# An Antibody Fv Against Ribosome-Binding Factor A: Reading Substitutions at the Interface

The target is ribosome-binding factor A from a Deltaproteobacteria bacterium.

Target sequence: MSKLRAKRVSDLIKEETARIIQKNIKDPRVGFTTVTGAEVSSDLRYAKIFYTVFGDESVREGTREGLKSAKPYIRRELAKIMSTKVVPHLTFVYDISIERGQRLEDLINRTTTDEND

Starting design, heavy and light chains, each numbered sequentially from its first residue: VH: EVQLQESGPGLVKPSETLSLTCTVSGFSYTNNLDSWVRQPPGKGLEWLGVMLAGGNTFYNSVFKSRLTISKDNSKNQVSLKLSSVTAADTAVYYCARWYNSDNPKIYWGQGTLVTVSS VL: DIVLTQSPDSLAVSLGERATINCRASESLDDASYNGLHWFQQKPGQPPKLLIYRASKRASGIPDRFSGSGSRTDFTLTISSLQAEDVAVYYCHQLYGRTMTFGGGTKVEIK

Computed backbone of the complex, before any changes:
């Protein structure tokens, strides 16, 4: 599979999964979730969907469980809009890079506020 | 210190669109949650919707068909549009930023009254 | 969506006495994804102020006469010894799933 086709499929999965979570998922364990990216295997059989969620550790754990439970549903919804012969099996992966960046912003904001005051 | 300020027209005609902007100042925009909440005179608080830092929005199902929340990161603004308004939409409108830290911090604007009247 | 039902709508309590406010959720709030029920205080002409988060934890600067308890569908805010400055409207609030919901509010007055 070409690098450009893999990117197009990954972008489609990212965008459509975000829409499905926003509009179709009813499981209350899934919190305010942002889909930050997706990667698809070269054979299109597997996809990783990266996400963050607003909340504490209990919200993150609940969202992880809710997304895991919703995988068959989300995969079925993706199948309706994908033009490929194979619809990938999904794995949701928490995106620690967003959490890391937010931690740094908190430190910067606290230091800047103290100095400016 | 984080400050939020709602702005927009105080008077809107029935059937038109209510449009408000929340401007955030005091530190750089981060991965926070911004929400819109309203309070009709003499009544309780009503959640309208949220805007996540990544651009995703989630709406109260009661208002979902009429409500749009958008943001402009270059201006540190989050905007609210509520279409097809009636007198029932007369309320004080608040924006609030939820900051996820060890202890929750919530910064509220002072609120702005919007009156829907002929 | 979750509905939060507060009771009573209003409450008159003598200074120094206990005030008790109830909040009932239409669905259980203590699953693994539970983000907790919050309590807000709102005085006239002001935005809401956070009192209690995650059902029972006091926010910074909140006096210890305020306490929260409860789980699943039934939650309580208690003011153990009402002070004059506690006259306000109190709201329960939840962040659960992809919703934020407020209760209808409880007005607390001095008897």
């Amino acid at each position: 599979m070409s690098k450009l086709r893999a990117k197009r499929v990954s972008d489609l999965i990212k965008e459509e999964t975000a829409r499905i979570i926003q509009k179709n998922i009813k499981d209350p364990r899934v919190g305010f979730t942002t889909v930050t990216g997706a990667e698809v295997s070269s054979d299109l059989r597997y996809a990783k969907i990266f996400y963050t969620v607003f909340g504490d550790e209990s919200v993150r754990e609940g969202t992880r469980e809710g997304l895991k439970s919703a995988k068959p549903y989300i995969r079925r919804e993706l199948a309706k809009i994908m033009s490929t012969k194979v619809v990938p099996h999904l794995t949701f992966v928490y995106d620690i890079s967003i959490e890391r960046g937010q931690r740094l912003e908190d430190l910067i904001n606290r230091t800047t506020t103290d100095e400016n005051d | 210190e984080v400050q939020l300020q709602e702005s927009g027209p105080g008077l809107v005609k029935p059937s038109e669109t209510l449009s408000l902007t929340c401007t955030v100042s005091g530190f750089s925009y981060t991965n926070n949650l911004d929400s819109w909440v309203r309070q009709p005179p003499g009544k309780g608080l009503e959640w309208l919707g949220v805007m996540l830092a990544g651009g995703n929005t989630f709406y109260n199902s009661v208002f979902k068909s009429r409500l749009t929340i958008s943001k402009d990161n270059s201006k540190n603004q989050v905007s609210l549009k509520l279409s097809s308004v009636t007198a029932a939409d007369t309320a004080v409108y608040y924006c609030a930023r939820w900051y996820n830290s060890d202890n929750p911090k919530i910064y509220w604007g002072q609120g702005t009254l919007v009156t829907v009247s002929s | 969506d979750i509905v939060l039902t507060q009771s009573p709508d209003s409450l008159a309590v003598s200074l120094g006495e206990r005030a008790t406010i109830n909040c009932r959720a239409s669905e259980s709030l203590d699953d693994a994804s539970y983000n907790g029920l919050h309590w807000f205080q709102q005085k006239p002409g002001q935005p809401p102020k956070l009192l209690i988060y995650r059902a029972s934890k006091r926010a910074s600067g909140i006096p210890d006469r305020f306490s929260g308890s409860g789980s699943r569908t039934d939650f309580t805010l208690t003011i153990s010894s009402l002070q004059a400055e506690d006259v306000a409207v109190y709201y329960c609030h939840q962040l659960y799933g992809r919703t934020m919901t407020f209760g209808g509010g409880t007005k607390v007055e001095i008897k």

Every structure here is computed, and so is every statement about binding: these are model predictions, not measurements.

## Heavy CDR-H2 and CDR-H3

Trial 1 makes one substitution in the starting design, which serves as the first template: heavy Gly54Ser, in CDR-H2. It is predicted to be strongly deleterious, so the template stays as it is. In the template, Gly54 makes only slight contact with target Thr34. With Ser54 the model settles on no reliable placement of the antibody, so there are no new contacts to read. The old contact is too small to explain so large a drop.

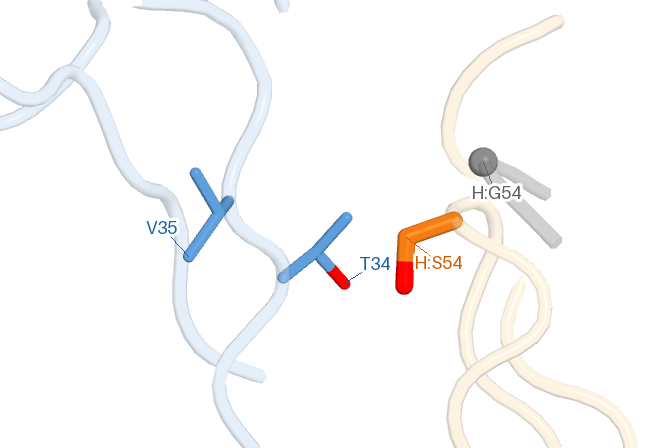
Heavy Gly54Ser, with the old side chain in gray, the new one in orange, and target residues Thr34 and Val35 in blue. These views use one predicted model apiece and draw its polar contacts as dashes; the text counts only contacts that most of the models share.

Trial 2 turns to CDR-H3 with heavy Asn100Asp. The substitution is predicted to be neutral, and the template is kept. Asn100 rests against target Phe54 and Gly55, and its side chain hydrogen-bonds to the backbone of Gly55. Asp100 holds no lasting contact with the target. Elsewhere, the backbone of light Ser33 gains a hydrogen bond to target Ser58, and light Tyr34 comes to lie against target Val59. These gains may offset the loss, though the contacts alone cannot show it.

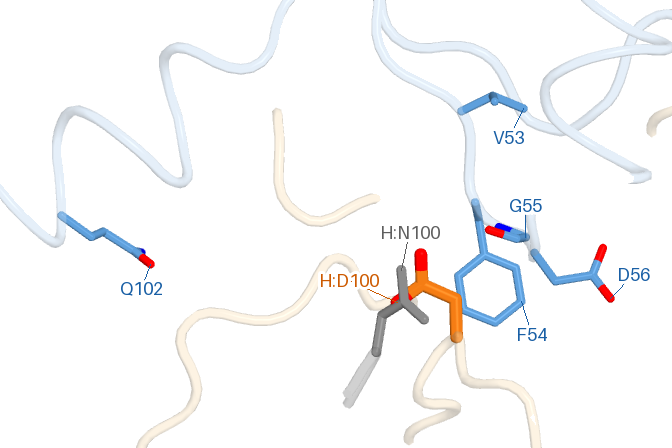
Heavy Asn100Asp, with target residues Val53, Phe54, Gly55, Asp56 and Gln102.

Trial 3 combines two heavy-chain substitutions, Leu52Asn in CDR-H2 and Asn100Thr in CDR-H3. By the model, the pair is much less likely to bind than the template, which carries on unchanged. Leu52 sits against target Phe32, while Asn100 makes the Phe54 and Gly55 contacts already described. Neither new residue has a dependable modelled position. Placing polar Asn beside an aromatic ring is a plausible cost, but the trial cannot divide the blame between the two changes.

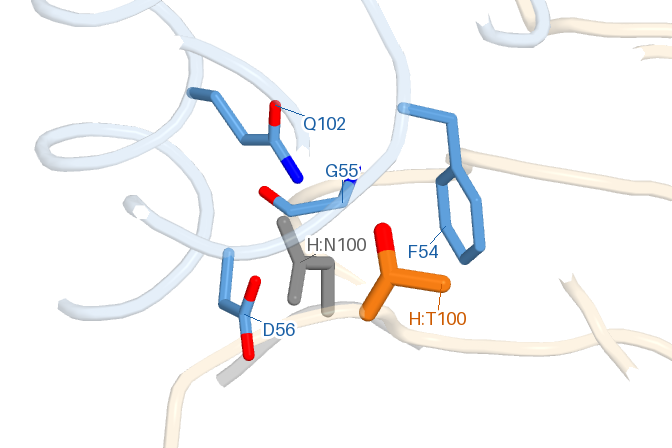
Heavy Asn100Thr laid onto the earlier design's pose, with target residues Phe54, Gly55, Asp56 and Gln102.

Trial 4 also pairs two heavy-chain substitutions: Phe27Val in CDR-H1 and Asn100Pro in CDR-H3. The combination is predicted to be strongly deleterious, and the template does not change. Phe27 touches target Asn109 at the edge of the site, and Asn100 again supplies its hydrogen bond to Gly55. The variant has no trustworthy pose. Proline cannot offer the side-chain hydrogen bond that Asn makes, which may contribute, but the effect of losing Phe27 is not separated from it.

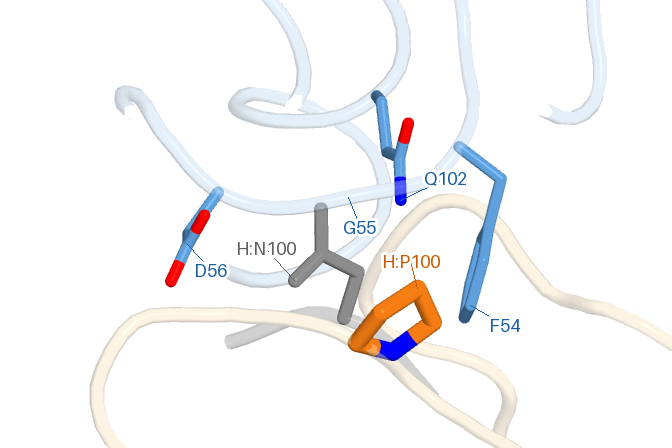
Heavy Asn100Pro laid onto the earlier design's pose, with target residues Phe54, Gly55, Asp56 and Gln102.

## The CDR-H2 contact with the target strand

Trial 5 makes two substitutions in CDR-H2, heavy Gly54Leu and heavy Asn56Thr. Together they are predicted to be beneficial, and both enter the template. Gly54 and Asn56 start with only marginal contacts, Gly54 near target Thr34 and Asn56 near target Ala18, Thr33 and Thr34. Afterwards, Leu54 lies against Thr34 and Ile98, and Thr56 hydrogen-bonds to Thr34. A likely reason is that a greasy side chain suits Ile98 while a small polar one suits Thr34. The two contributions remain unseparated. Light Arg54 also gains contact with target Asp56.

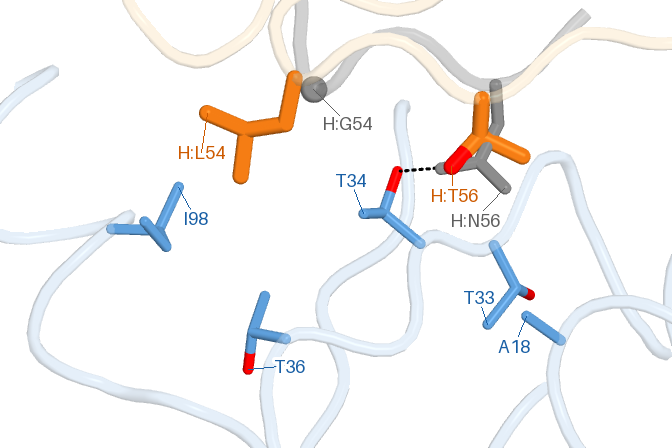
Heavy Gly54Leu and Asn56Thr, with target residues Ala18, Thr33, Thr34, Thr36 and Ile98.

Trial 6 tests heavy Phe58Tyr, also in CDR-H2. The new design is more likely to bind, by the model, and becomes the template. Phe58 lies against target Gln22 and Phe32. Tyr58 keeps both neighbors, adds contact with Thr33, and its side chain hydrogen-bonds to the Thr33 backbone. The probable lesson is that Tyr retains the aromatic ring and adds a polar group that this spot can use.

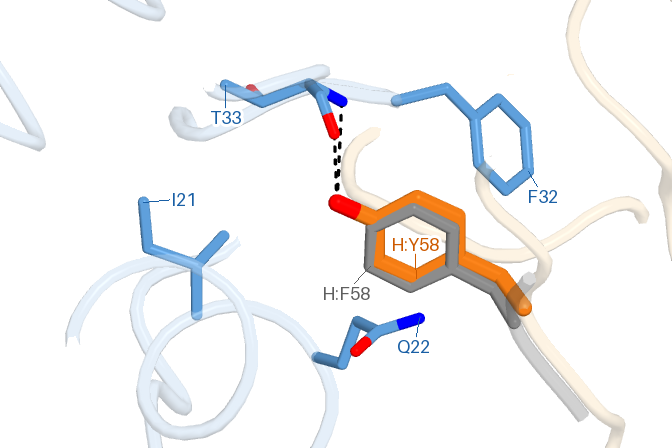
Heavy Phe58Tyr, with target residues Ile21, Gln22, Phe32 and Thr33.

## Where both chains meet the target

Trial 7 places an arginine in each chain: heavy Thr30Arg in CDR-H1 and light Tyr34Arg in CDR-L1. The pair is predicted to be neutral, so the template is retained. Thr30 hydrogen-bonds to target Gln102 through both backbone and side chain. Arg30 instead lies along Gly101 and Glu105, with its backbone hydrogen-bonded to Glu105. In the light chain, Tyr34 gives up its contact with target Ser58, and Arg34 only grazes Gly62. The new contacts near Glu105 may balance those lost, but the joint result cannot show what either change does alone.

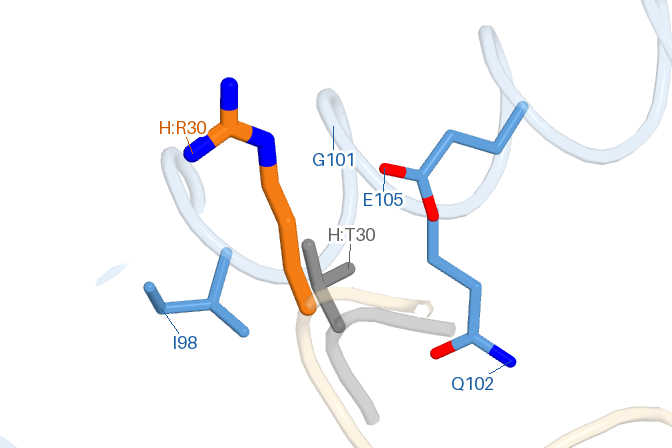
Heavy Thr30Arg, with target residues Ile98, Gly101, Gln102 and Glu105.

Trial 8 trims two side chains with heavy Leu52Val in CDR-H2 and light Tyr96Leu in CDR-L3. The model sees no real difference in binding, and the template stands. Val52 still rests on target Phe32, as Leu52 does, which fits its being a smaller but still hydrophobic residue. Tyr96 touches Pro28 and Arg29, while Leu96 keeps only a faint contact with Pro28. Light Tyr34 also leaves Ser58. In the heavy chain, Asn31 gains contact with Ile98, and Ala53 gains contact with Thr34 along with a backbone hydrogen bond to it.

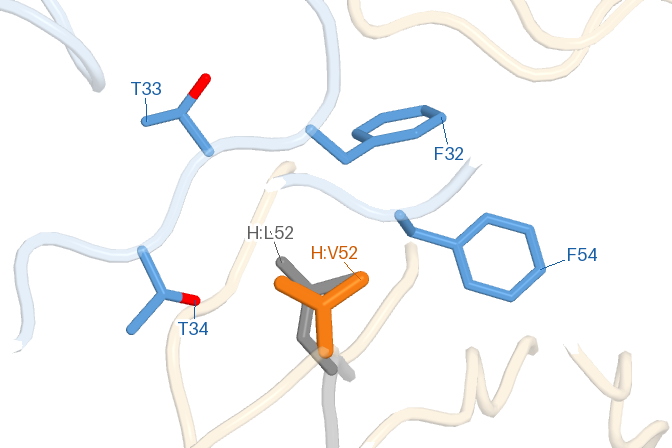
Heavy Leu52Val, with target residues Phe32, Thr33, Thr34 and Phe54.

Trial 9 substitutes light Gly97Trp in CDR-L3. It is predicted to be strongly deleterious, and the template is unchanged. Gly97 has no side chain, and it pairs with target Pro28 backbone to backbone. Trp97 loses that pairing, though it covers Lys26, Asp27 and Pro28 and its side chain hydrogen-bonds to the Asp27 backbone. Neighboring light Arg98 loses its own hydrogen bond to Asp27. Trp is probably too bulky here, and its extra contact does not compensate.

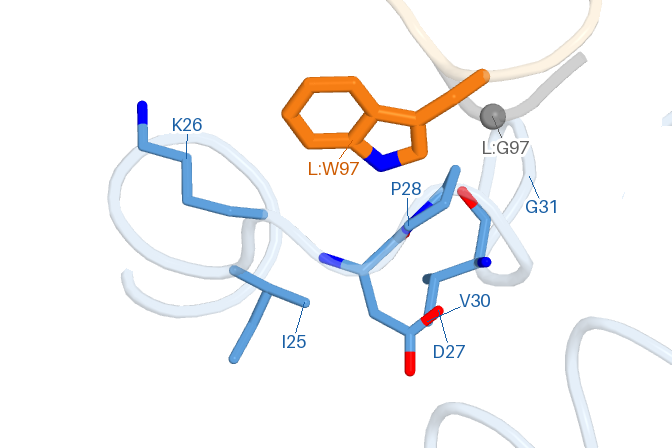
Light Gly97Trp, with target residues Ile25, Lys26, Asp27, Pro28, Val30 and Gly31.

Trial 10 joins heavy Leu54Ile in CDR-H2 with light Leu95Gly in CDR-L3. The double variant is much less likely to bind, by the model, and is not carried forward. Leu54 touches target Thr34 and Ile98, and light Leu95 touches Phe32 and Phe54. No reliable pose emerges for the variant. Removing the Leu95 side chain takes away hydrophobic contact, a possible cause, but the share due to Ile54 is unknown.

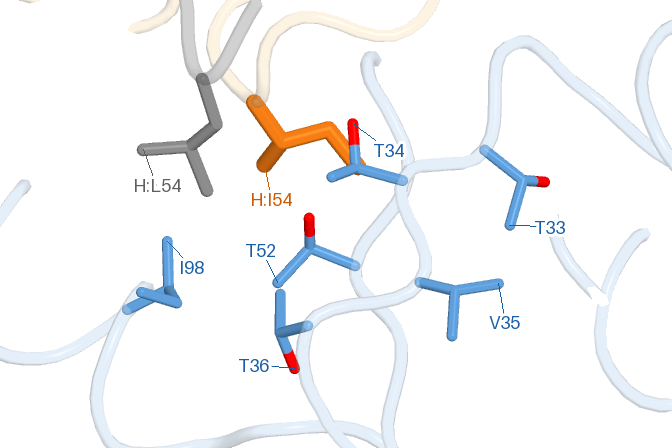
Heavy Leu54Ile laid onto the earlier design's pose, with target residues Thr33, Thr34, Val35, Thr36, Thr52 and Ile98.

## Heavy CDR-H1 and CDR-H3

Trial 11 changes heavy Asn31Asp in CDR-H1. The substitution is predicted to be neutral, leaving the template as before. Asn31 touches target Gln102 and hydrogen-bonds to it; Asp31 loses both and only brushes Phe54. The contacts alone would suggest a cost, so they do not explain the even result.

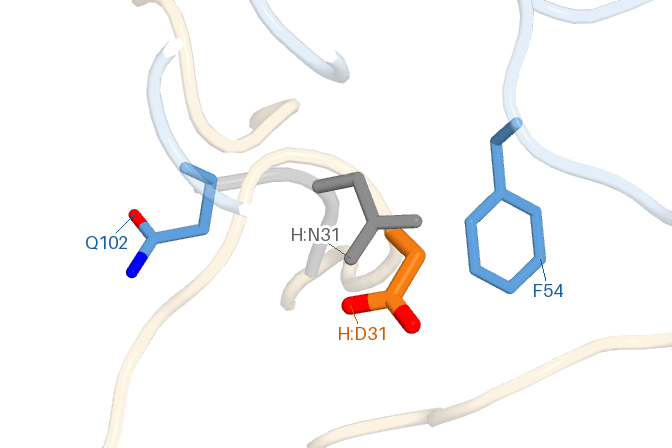
Heavy Asn31Asp, with target residues Phe54 and Gln102.

Trial 12 returns to CDR-H3 with heavy Asn100Asp, now in a template carrying Leu54, Thr56 and Tyr58. This time it is predicted to be beneficial, and Asp100 joins the template. Asn100 lies against target Phe54 and Gly55, and its side chain hydrogen-bonds to the backbones of Gly55 and Asp56. Asp100 keeps the Phe54 and Gly55 contacts and the bond to Asp56, and adds a salt bridge with target Arg100. The opposite charges offer a likely reason for the gain. In trial 2 the same substitution forms no such bridge. Heavy Thr30 also gains a side-chain hydrogen bond to the Glu99 backbone.

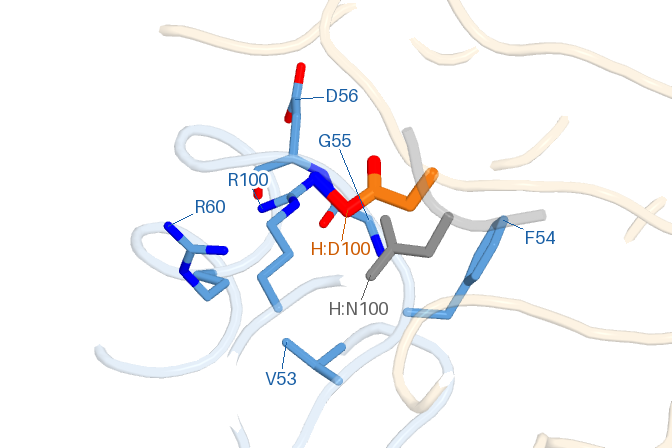
Heavy Asn100Asp in the later template, with target residues Val53, Phe54, Gly55, Asp56, Arg60 and Arg100.

Trial 13 introduces heavy Leu33Tyr in CDR-H1. It is predicted to be strongly deleterious, and the template is kept. Both Leu33 and Tyr33 touch target Phe32 and Phe54, so the local contacts do not reveal the problem. Tyr's greater size and polar group may suit this hydrophobic spot poorly. Around it, heavy Phe27 moves from Arg103 to Asn109, Tyr29 gains contact with Asp106 and Asn109, and Ser28 loses its contact and backbone pairing with Leu104.

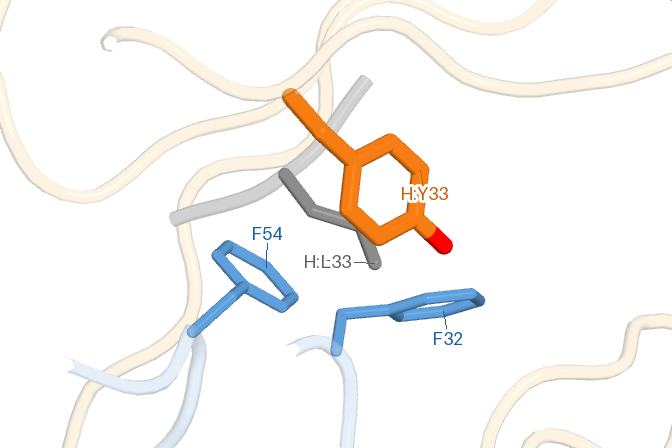
Heavy Leu33Tyr, with target residues Phe32 and Phe54.

## Light CDR-L3 and the heavy-chain aromatics

Trial 14 replaces a charged light-chain residue in CDR-L3: Arg98Tyr. By the model, the variant is far less likely to bind, and the template remains. The Arg98 side chain hydrogen-bonds to the backbones of target Ile25, Asp27 and Val30 while lying against Ile25, Val30, Gly31 and Phe32. Tyr98 keeps Phe32 but otherwise touches only Lys26, to which it hydrogen-bonds. Losing the long, polar arginine's several backbone bonds is the likely cost.

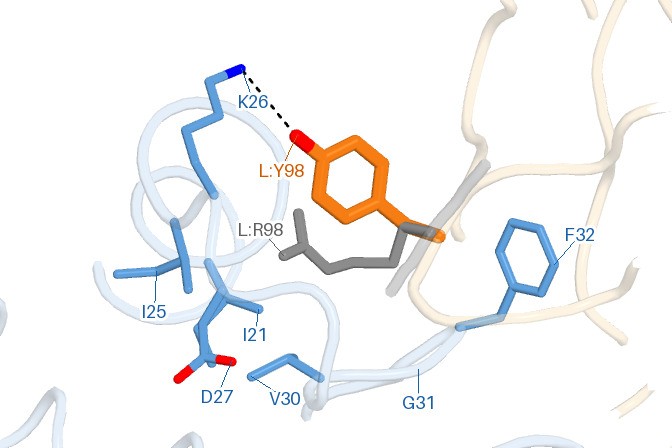
Light Arg98Tyr, with target residues Ile21, Ile25, Lys26, Asp27, Val30, Gly31 and Phe32.

Trial 15 tries light Arg98Pro at the same position. It too is predicted to be strongly deleterious, and the template does not move. The model finds no dependable arrangement for Pro98. Proline has neither arginine's charge nor its hydrogen-bonding side chain, so the same loss probably applies.

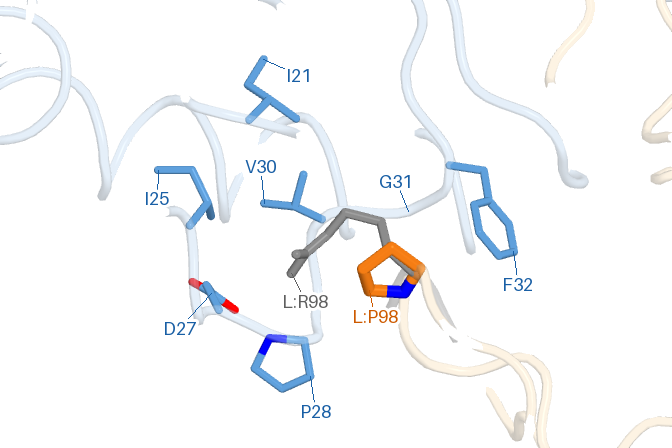
Light Arg98Pro laid onto the earlier design's pose, with target residues Ile21, Ile25, Asp27, Pro28, Val30, Gly31 and Phe32.

Trial 16 exchanges one aromatic for another in CDR-H3, heavy Trp98Tyr. The change is predicted to be neutral, and the template keeps Trp98. Either residue rests on target Phe54, which suggests that an aromatic side chain is enough here. Heavy Phe27 and Ser28 lose the same contacts as in trial 13, yet with no predicted penalty, so that shift alone is a poor explanation for the earlier drop.

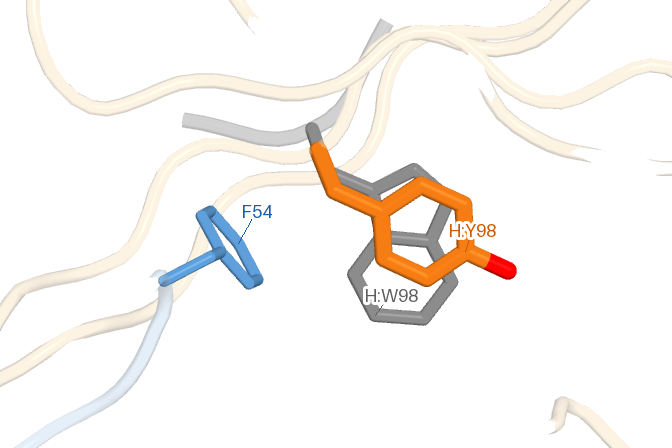
Heavy Trp98Tyr, with the old binder laid onto the new pose and target residue Phe54.

Trial 17 alters the CDR-H2 tyrosine acquired in trial 6: heavy Tyr58Asn. The result is predicted to be strongly deleterious, so Tyr58 stays in the template. Tyr58 touches target Gln22, Phe32 and Thr33 and hydrogen-bonds to the Thr33 backbone. Asn58 retains only Phe32, and the whole pose shifts. Losing the aromatic ring is a likely part of the cost. New contacts elsewhere, including light Leu95 with Phe54, do not make up for it.

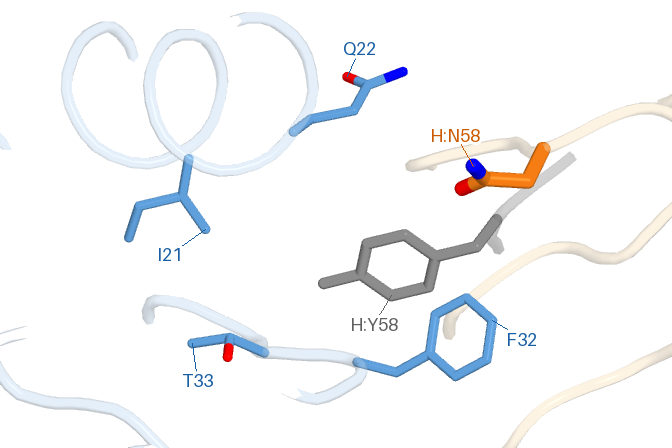
Heavy Tyr58Asn, with target residues Ile21, Gln22, Phe32 and Thr33.

The template after trial 17 is the overall best design. It carries heavy Gly54Leu, Asn56Thr, Phe58Tyr and Asn100Asp, and is predicted to be far better than the start.

Final design, heavy and light chains: VH: EVQLQESGPGLVKPSETLSLTCTVSGFSYTNNLDSWVRQPPGKGLEWLGVMLALGTTYYNSVFKSRLTISKDNSKNQVSLKLSSVTAADTAVYYCARWYDSDNPKIYWGQGTLVTVSS VL: DIVLTQSPDSLAVSLGERATINCRASESLDDASYNGLHWFQQKPGQPPKLLIYRASKRASGIPDRFSGSGSRTDFTLTISSLQAEDVAVYYCHQLYGRTMTFGGGTKVEIK

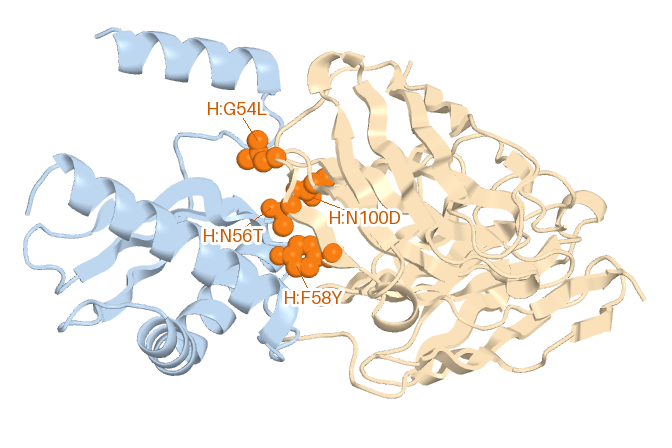
The whole final complex, with the target in pale blue, the binder in pale orange, and side chains that differ from the start as orange spheres.

## What this target wants from a binder

The predictions favor a hydrophobic surface against target Phe32 and Phe54. Heavy Leu33 is better left alone than changed to Tyr. Heavy position 52 seems to accept Leu or Val, though Val is tested only alongside another change. Heavy position 98 accepts Trp or Tyr.

Beside this patch, heavy position 58 favors Tyr, which combines a ring with a hydrogen bond to Thr33; Phe is predicted to be weaker, and Asn much weaker. Leu54 and Thr56 are favored as a pair near Thr34 and Ile98, while Ser at position 54 is disfavored.

Light Arg98 looks central, as its side chain reaches several target backbone groups and neither Tyr nor Pro replaces it. Next to it, light position 97 favors Gly over bulky Trp.

At heavy position 100, a negative charge can pair with target Arg100, but the benefit appears only in the later template. Thr and Pro there coincide with large predicted losses, always with a second change present. Heavy positions 30 and 31 look more tolerant, though position 30 is tested only in a pair.

The broad advice is to keep the hydrophobic core, preserve Arg98, and add polar or charged groups where the model shows a partner for them. More contact is not enough by itself, as Gly97Trp shows.